Designing a minibinder against a Calditrichota response regulator

The target was a response regulator from Calditrichota.

Target sequence: MSKVNMAKILIIDDVEVARNTMKRMLERKGHTILEAENGKKGIKIVEQEDLNLVITDIIMPDMEGIETIRKLVKMKPGLPIIAVTASTDSPYLQMALKFGAVCGLFKPFKQAELLNVVEKALNHK

Starting binder sequence: SQKEKEKEELQDYIFKEAMKKGRIIHRYEKILKNPGVSSSLRRYLKRMIEILKKEIFNLLDNRPQ

This is the structural model for those sequences.
């Protein structure tokens, strides 16, 4: 099986509306969605569940998301992580990629953009 | 091995320094969102953000400052 059509995905974002929007978009494609409102809760879920993908906001208070990315890579080296950011002019995405994210997604995004990066991440080797 | 430990120490250093500078940029960006910030402070903070961005990119590429 070279494609993952139904995946178990964790969304880490402290903004409930953003989490719910992504959840609905991905569930419509058959994915199972778990949610965390911060990095600590996200890490706990990764410890307890077999996940195919993590999507995390980078800036969650004082750049918590980048620290979360580094911790998750150490815990689960093969687990793909998508970094989400509103900041196109700042170094945060480059930092997230350096520390283990496989790709990024800029806010605001359309459903097609989310689905495209998710497909790429799930098939990333 | 000694080489692996030195590599891990370097990556940890790069992480800590990049995060320190990135947090400063984030704090300055929050200040700049306030429309009451004076023109002189705004210019100063924007310049400092550009300097810090350069420093972060050099760290991520392992270049000397």
């Amino acid at each position: 099986m070279s494609k993952v059509n139904m995946a178990k995905i964790l969304i880490i974002d402290d903004v409930e509306v953003a989490r719910n929007t992504m959840k609905r978009m991905l569930e419509r494609k058959g994915h199972t969605i778990l949610e965390a409102e911060n990095g600590k809760k996200g890490i706990k879920i990764v410890e307890q569940e077999d996940l195919n993908l993590v999507i995390t906001d980078i800036i969650m208070p004082d750049m918590e998301g980048i620290e979360t990315i580094r911790k998750l890579v150490k815990m689960k080296p093969g687990l793909p992580i998508i970094a989400v950011t509103a900041s196109t002019d700042s170094p945060y995405l480059q930092m997230a990629l350096k520390f283990g994210a496989v790709c990024g997604l800029f806010k605001p995004f359309k459903q097609a953009e989310l689905l495209n990066v998710v497909e790429k991440a799930l098939n990333h080797k | 091995s000694q080489k692996e430990k030195e590599k891990e120490e370097l990556q940890d250093y790069i992480f800590k320094e990049a995060m320190k500078k990135g947090r400063i940029i984030h704090r300055y960006e929050k200040i700049l969102k306030n429309p009451g910030v004076s023109s002189s402070l705004r210019r100063y903070l924007k310049r400092m953000i550009e300097i810090l961005k350069k420093e972060i990119f050099n760290l991520l590429d392992n270049r000397p400052q």

Every structure here was computed, and every statement about binding is a prediction from a modelled interface, not a measurement.

The first variant carried Ala18Phe, in the binder's first helix, and predicted affinity decreased sharply. Alanine had rested against target Phe99, whereas the ring lay against target Met63, Ile66, Tyr92 and Met95. Nearby, binder Arg23 lost its hydrogen bond to the backbone of target Asp62, and binder Ile25 left target Pro91. The extra bulk probably disturbed the seating of the helix. The starting design remained the running best.

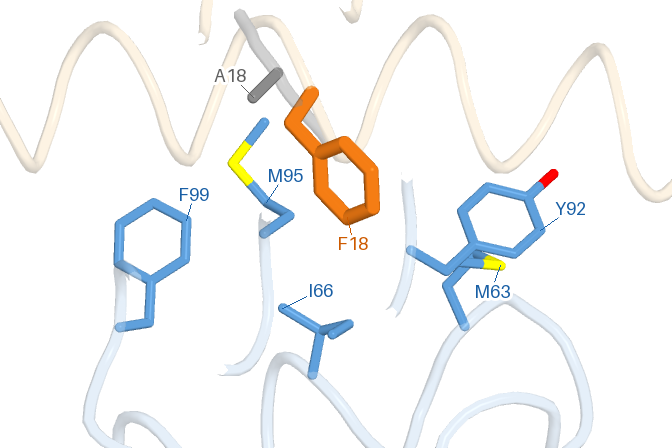
Ala18Phe, with the old side chain in gray, the new one in orange, and target Met63, Ile66, Tyr92, Met95 and Phe99 in blue. The close-ups each come from a single predicted structure, whose polar contacts are dashed; the text counts only contacts that most of the models share.

Ile25Phe, further along the same helix, increased predicted affinity. Isoleucine had touched only target Pro91, while phenylalanine covered Ser90, Pro91 and Tyr92. Aromatic rings pack well against proline and tyrosine, which may explain the gain. Binder Lys53 also traded a backbone hydrogen bond with target Asp89 for a salt bridge. This variant became the running best.

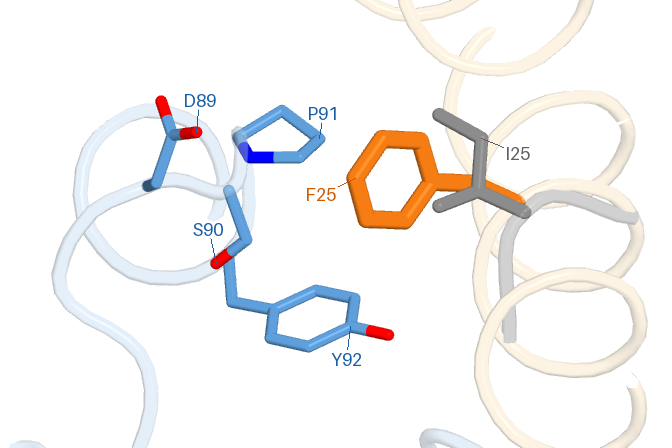
Ile25Phe beside target Asp89, Ser90, Pro91 and Tyr92.

Asp12Asn, in the first helix, left predicted affinity about the same. The salt bridge to target Arg70 became a hydrogen bond, suggesting that a neutral polar partner could serve about as well as a charged one. The mutation was not kept.

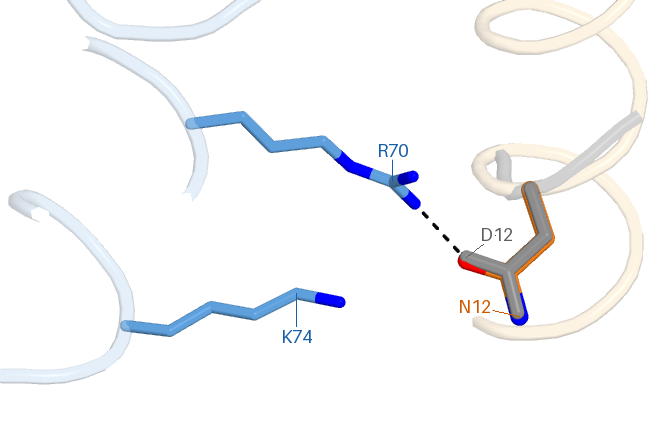
Asp12Asn near target Arg70 and Lys74.

With Phe25Ile/Leu60Ile, predicted affinity decreased. Position 25 again reached only target Pro91. In the binder's second helix, isoleucine at 60 kept leucine's contacts with target Gln94, Met95 and Lys98 but missed Phe99. Undoing the earlier gain could account for the decline by itself, so the cost of Leu60Ile was unclear. Neither mutation was retained.

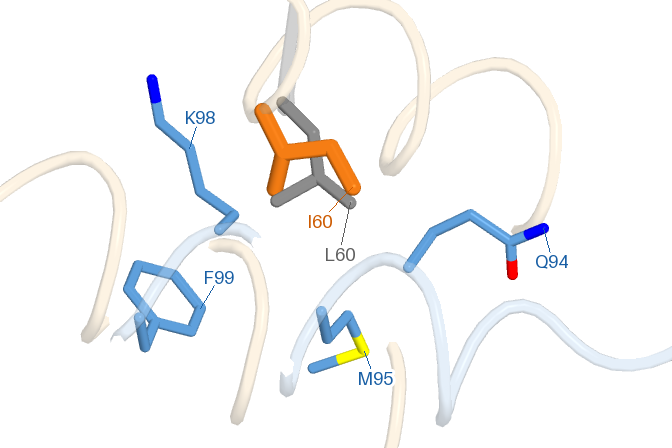
Leu60Ile with target Gln94, Met95, Lys98 and Phe99.

Phe57Leu/Asn62Asp, both in the second helix, was predicted to be tolerated. The smaller leucine still met target Gln94 but no longer Pro91. Binder position 62, previously without a lasting contact, formed a salt bridge with target Lys98. The effects may have cancelled, or both may have been small. The running best was unchanged.

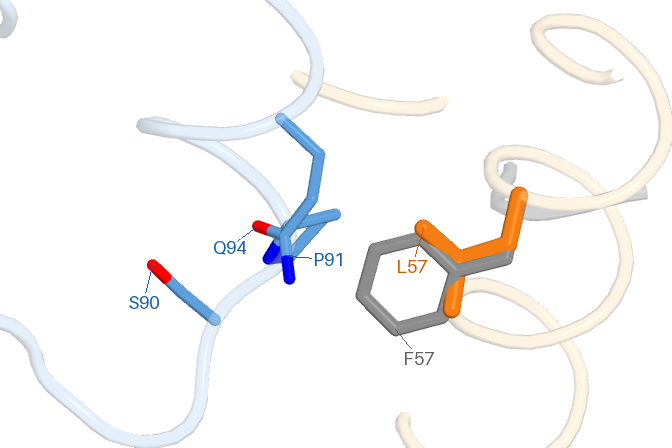
Phe57Leu near target Ser90, Pro91 and Gln94.

Phe25Trp was predicted to be severely damaging. Tryptophan lay against the same target residues as phenylalanine, Ser90, Pro91 and Tyr92, so its own contacts did not explain the result. Binder His26 did lose touch with target Ile59, hinting that the larger ring displaced its neighbours. Phenylalanine stayed.

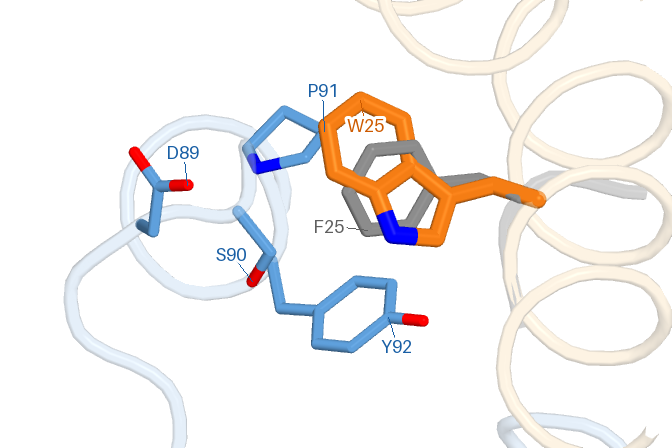
Phe25Trp beside target Asp89, Ser90, Pro91 and Tyr92.

Predicted affinity decreased with Asp12Tyr/Arg23Asn, both in the first helix. Tyrosine merely brushed target Arg70, where aspartate had made a salt bridge. Arginine had paired with target Asp62 and Glu67 and hydrogen-bonded to the Asp62 backbone, but the short, neutral asparagine only grazed target Met63. A new salt bridge from binder Lys30 to target Asp62 apparently could not compensate. Either mutation could have been responsible, and both were dropped.

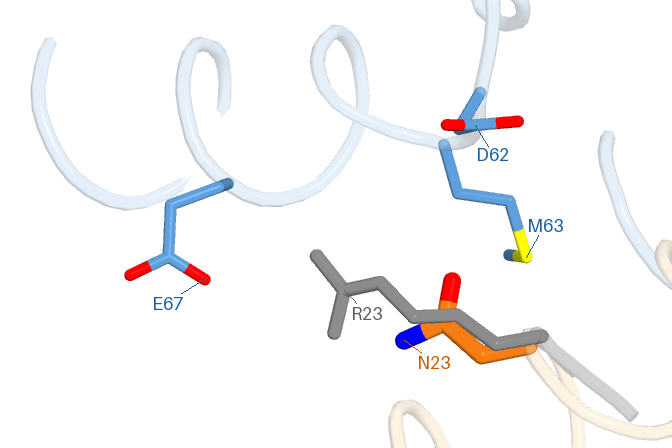
Arg23Asn with target Asp62, Met63 and Glu67.

Gln11Glu/Phe25Ala also decreased predicted affinity and was set aside. In the first helix, glutamine had been only marginally in contact with target Arg70 and Lys98, and glutamate made a backbone hydrogen bond with Arg70. Alanine at 25 gave up the ring's packing and scarcely reached target Tyr92. That loss was the likelier cause, though it was not tested alone.

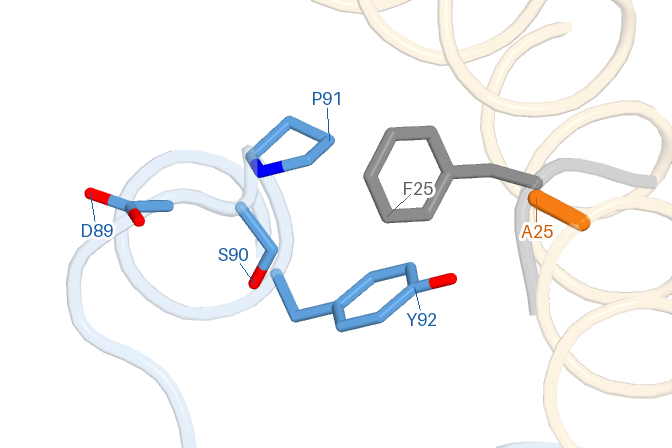
Phe25Ala beside target Asp89, Ser90, Pro91 and Tyr92.

For Ile14Gln/Phe25Val, the decrease in predicted affinity was large. Ile14, in the binder's first helix, had packed against target Phe99, while the polar glutamine only skimmed Lys98 and Phe99. Valine hardly met target Tyr92, and binder Lys53 lost its salt bridge to target Asp89. Weakening hydrophobic packing at both sites plausibly compounded the harm, and the running best stood.

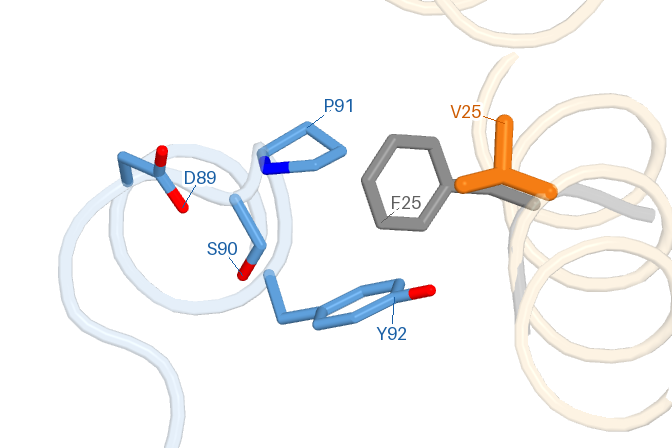
Phe25Val beside target Asp89, Ser90, Pro91 and Tyr92.

Asp12Tyr/Leu60Ala was predicted to be very damaging and was discarded. The complex could not be modelled reliably, so no new contacts could be read. The mutations removed the aspartate that paired with target Arg70 and the leucine that lay among target Gln94, Met95, Lys98 and Phe99. An earlier variant with Asp12Tyr had still docked, which cast suspicion on the loss of leucine without proving it.

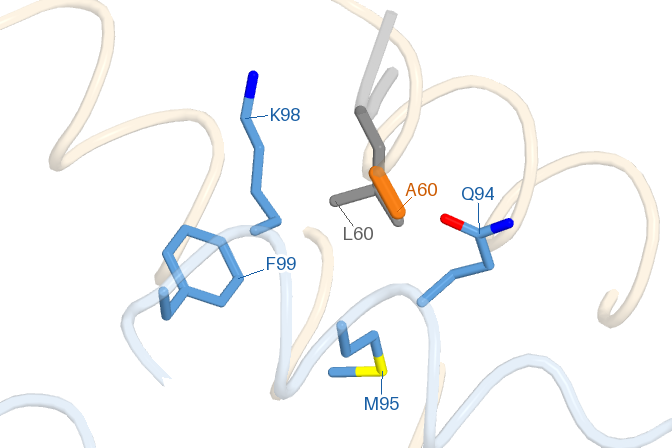
Leu60Ala with target Gln94, Met95, Lys98 and Phe99.

Lys53Tyr/Leu60Ser, in the second helix, lowered predicted affinity steeply. Tyrosine packed against target Ser90 and Pro91 but forfeited lysine's salt bridge to Asp89. Serine stayed near target Gln94 and Lys98, making a backbone hydrogen bond with the former, but left Met95 and Phe99. A small polar group seemed a poor substitute against those hydrophobic side chains, although the lost charge pair may also have mattered. Neither mutation was carried forward.

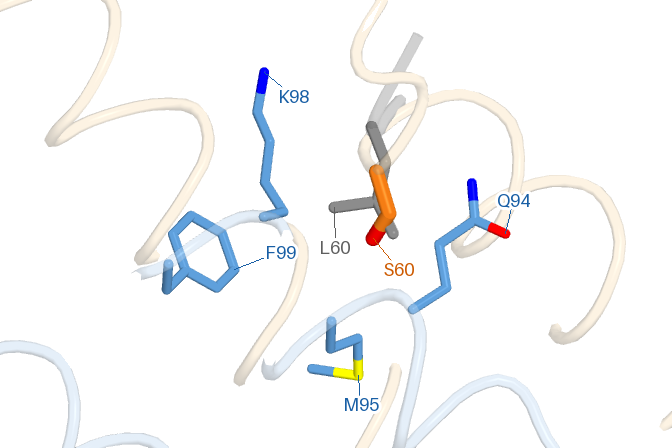
Leu60Ser with target Gln94, Met95, Lys98 and Phe99.

Ile49Met/Arg63Phe was predicted to be advantageous. Position 49, in the second helix, had no persistent target contact before or after. In the binder's C-terminal tail, Arg63 had likewise had none, but phenylalanine packed against target Lys98 and Phe99, while binder Ile14 lost contact with Phe99. A ring suits both another ring and the hydrocarbon stem of lysine, making position 63 the more likely source of the gain. Both mutations entered the running best.

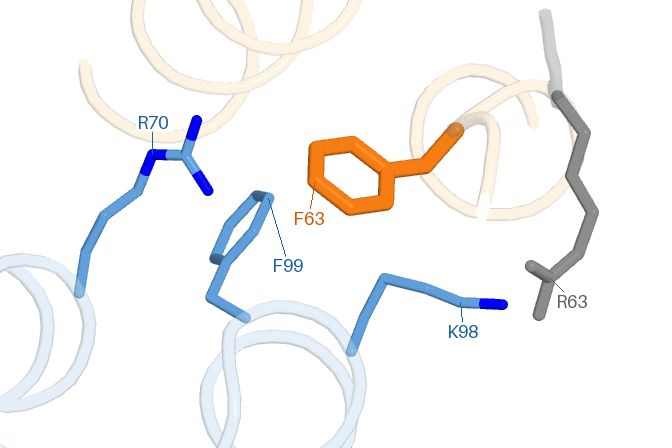
Arg63Phe near target Arg70, Lys98 and Phe99, with the old binder laid onto the new pose.

Phe63Ser decreased predicted affinity. Serine still touched target Lys98 and made a backbone hydrogen bond with it, but did not reach Phe99. Because binder Met49 remained in place, this variant isolated position 63 and supported the inference that the ring's packing mattered. Phe63 was kept.

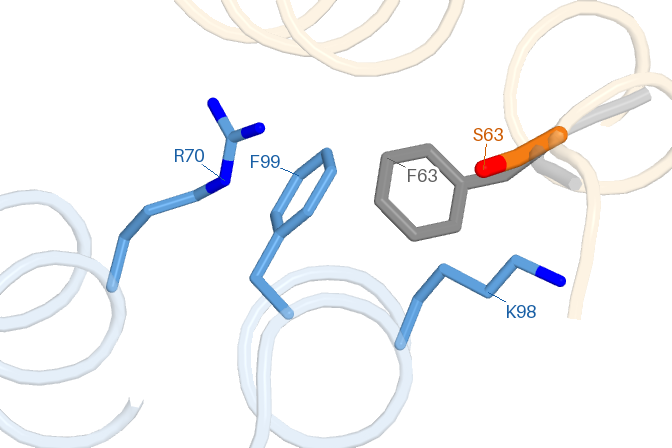
Phe63Ser near target Arg70, Lys98 and Phe99.

A large drop in predicted affinity followed Phe25Lys/Ile56Lys, and no trustworthy bound arrangement emerged. Phe25 had covered target Ser90, Pro91 and Tyr92, and Ile56, in the binder's second helix, had lain against target Pro91 and Met95. Burying charges on this largely nonpolar surface would be expected to be costly, though the two contributions could not be separated. The running best did not change.

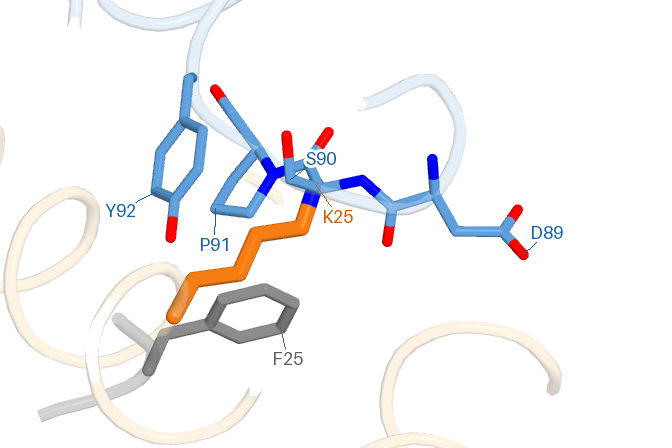
Phe25Lys near target Asp89, Ser90, Pro91 and Tyr92, with the variant laid onto the earlier design's pose.

Glu29Gln/Phe57Asp made little difference to predicted affinity and was not adopted. Glutamine, in the first helix, preserved glutamate's hydrogen bonds to target Ser87 and Tyr92 and its packing against Tyr92, so the charge seemed dispensable. Aspartate at 57 lost the ring's contacts with target Pro91 and Gln94. Together with the earlier leucine substitution, this suggested that binder Phe57 contributed little despite touching the target.

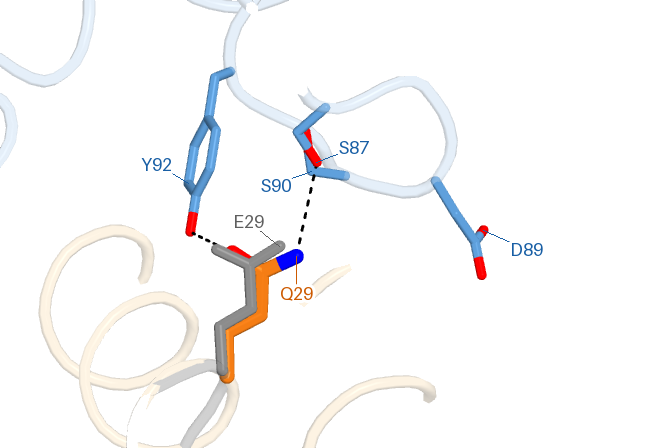
Glu29Gln with target Ser87, Asp89, Ser90 and Tyr92.

His26Tyr, in the first helix, was predicted to be tolerated. Histidine had packed against target Ile59, Asp62 and Tyr92 and hydrogen-bonded to Asp62. Tyrosine kept the packing and added target Met63, but that hydrogen bond disappeared, as did the one from binder Glu29 to target Ser87. The trade appeared roughly even, and histidine stayed.

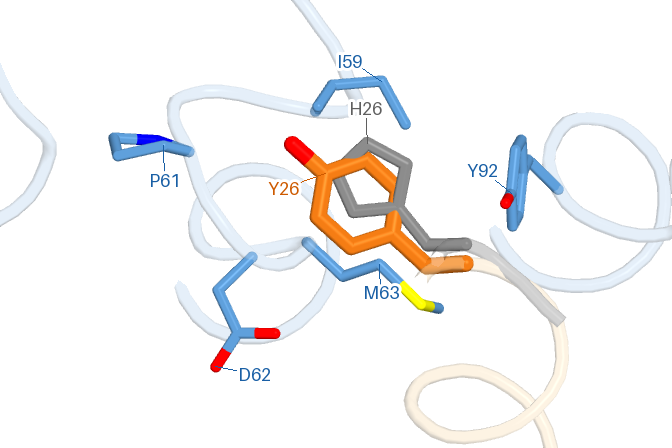
His26Tyr among target Ile59, Pro61, Asp62, Met63 and Tyr92.

With Leu60His, predicted affinity decreased. Histidine retained contact with target Met95, Lys98 and Phe99 but lost Gln94. Its flat, polar ring probably filled this site less well than leucine, in keeping with the declines in the paired variants that placed isoleucine, alanine or serine here. Leu60 was retained.

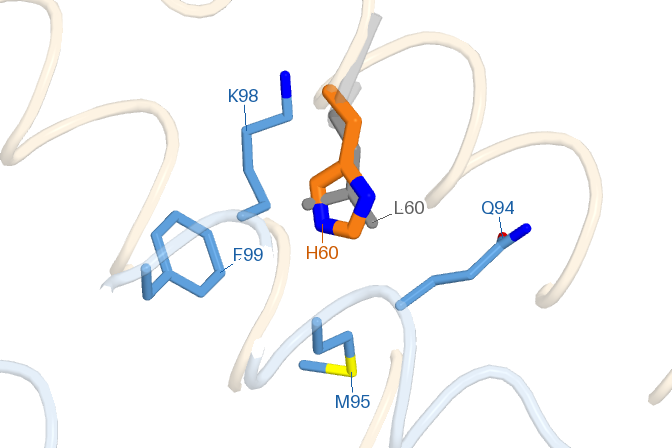
Leu60His with target Gln94, Met95, Lys98 and Phe99.

The best design overall was therefore Ile25Phe/Ile49Met/Arg63Phe. Its predicted affinity was far higher than that of the starting binder, and its interface was modelled with confidence.

Final binder sequence: SQKEKEKEELQDYIFKEAMKKGRIFHRYEKILKNPGVSSSLRRYLKRMMEILKKEIFNLLDNFPQ

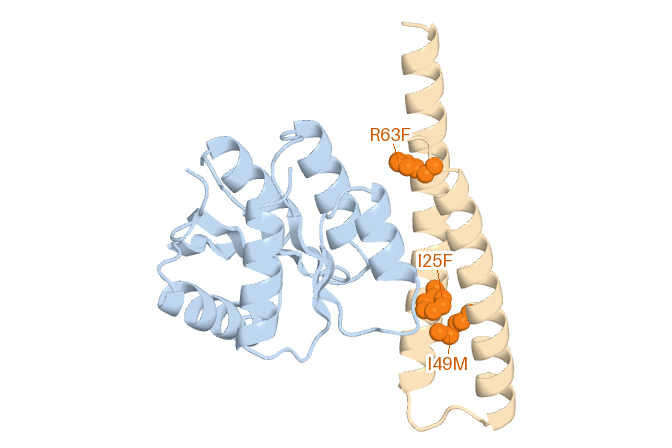
The whole final complex, with the target in pale blue, the binder in pale orange and the side chains that differ from the start as orange spheres.

For this target, the predictions favored well-fitted hydrophobic side chains at binder positions 25, 60 and 63. Phenylalanine was preferred at 25, over target Ser90, Pro91 and Tyr92, where isoleucine covered less and tryptophan fared far worse. Leucine suited 60, among target Gln94, Met95, Lys98 and Phe99, and phenylalanine suited 63, against target Lys98 and Phe99. Binder Ala18 was better left small. Binder Phe15, Met19 and Ile56 supplied further modelled packing, but none was tested alone.

Around that core, the predictions favored keeping polar partners: aspartate or asparagine at binder position 12 for target Arg70, and glutamate or glutamine at 29 for target Ser87 and Tyr92. Paired mutations gave weaker support for binder Arg23, facing target Asp62 and Glu67, and binder Lys53, near target Asp89. Position 26 accepted histidine or tyrosine, and 57 appeared permissive. The changes to avoid, according to the predictions, were extra bulk at 18 or 25, small or polar residues at 60 or 63, and probably small side chains at 25 or charges against the surface formed by target Pro91, Tyr92 and Met95.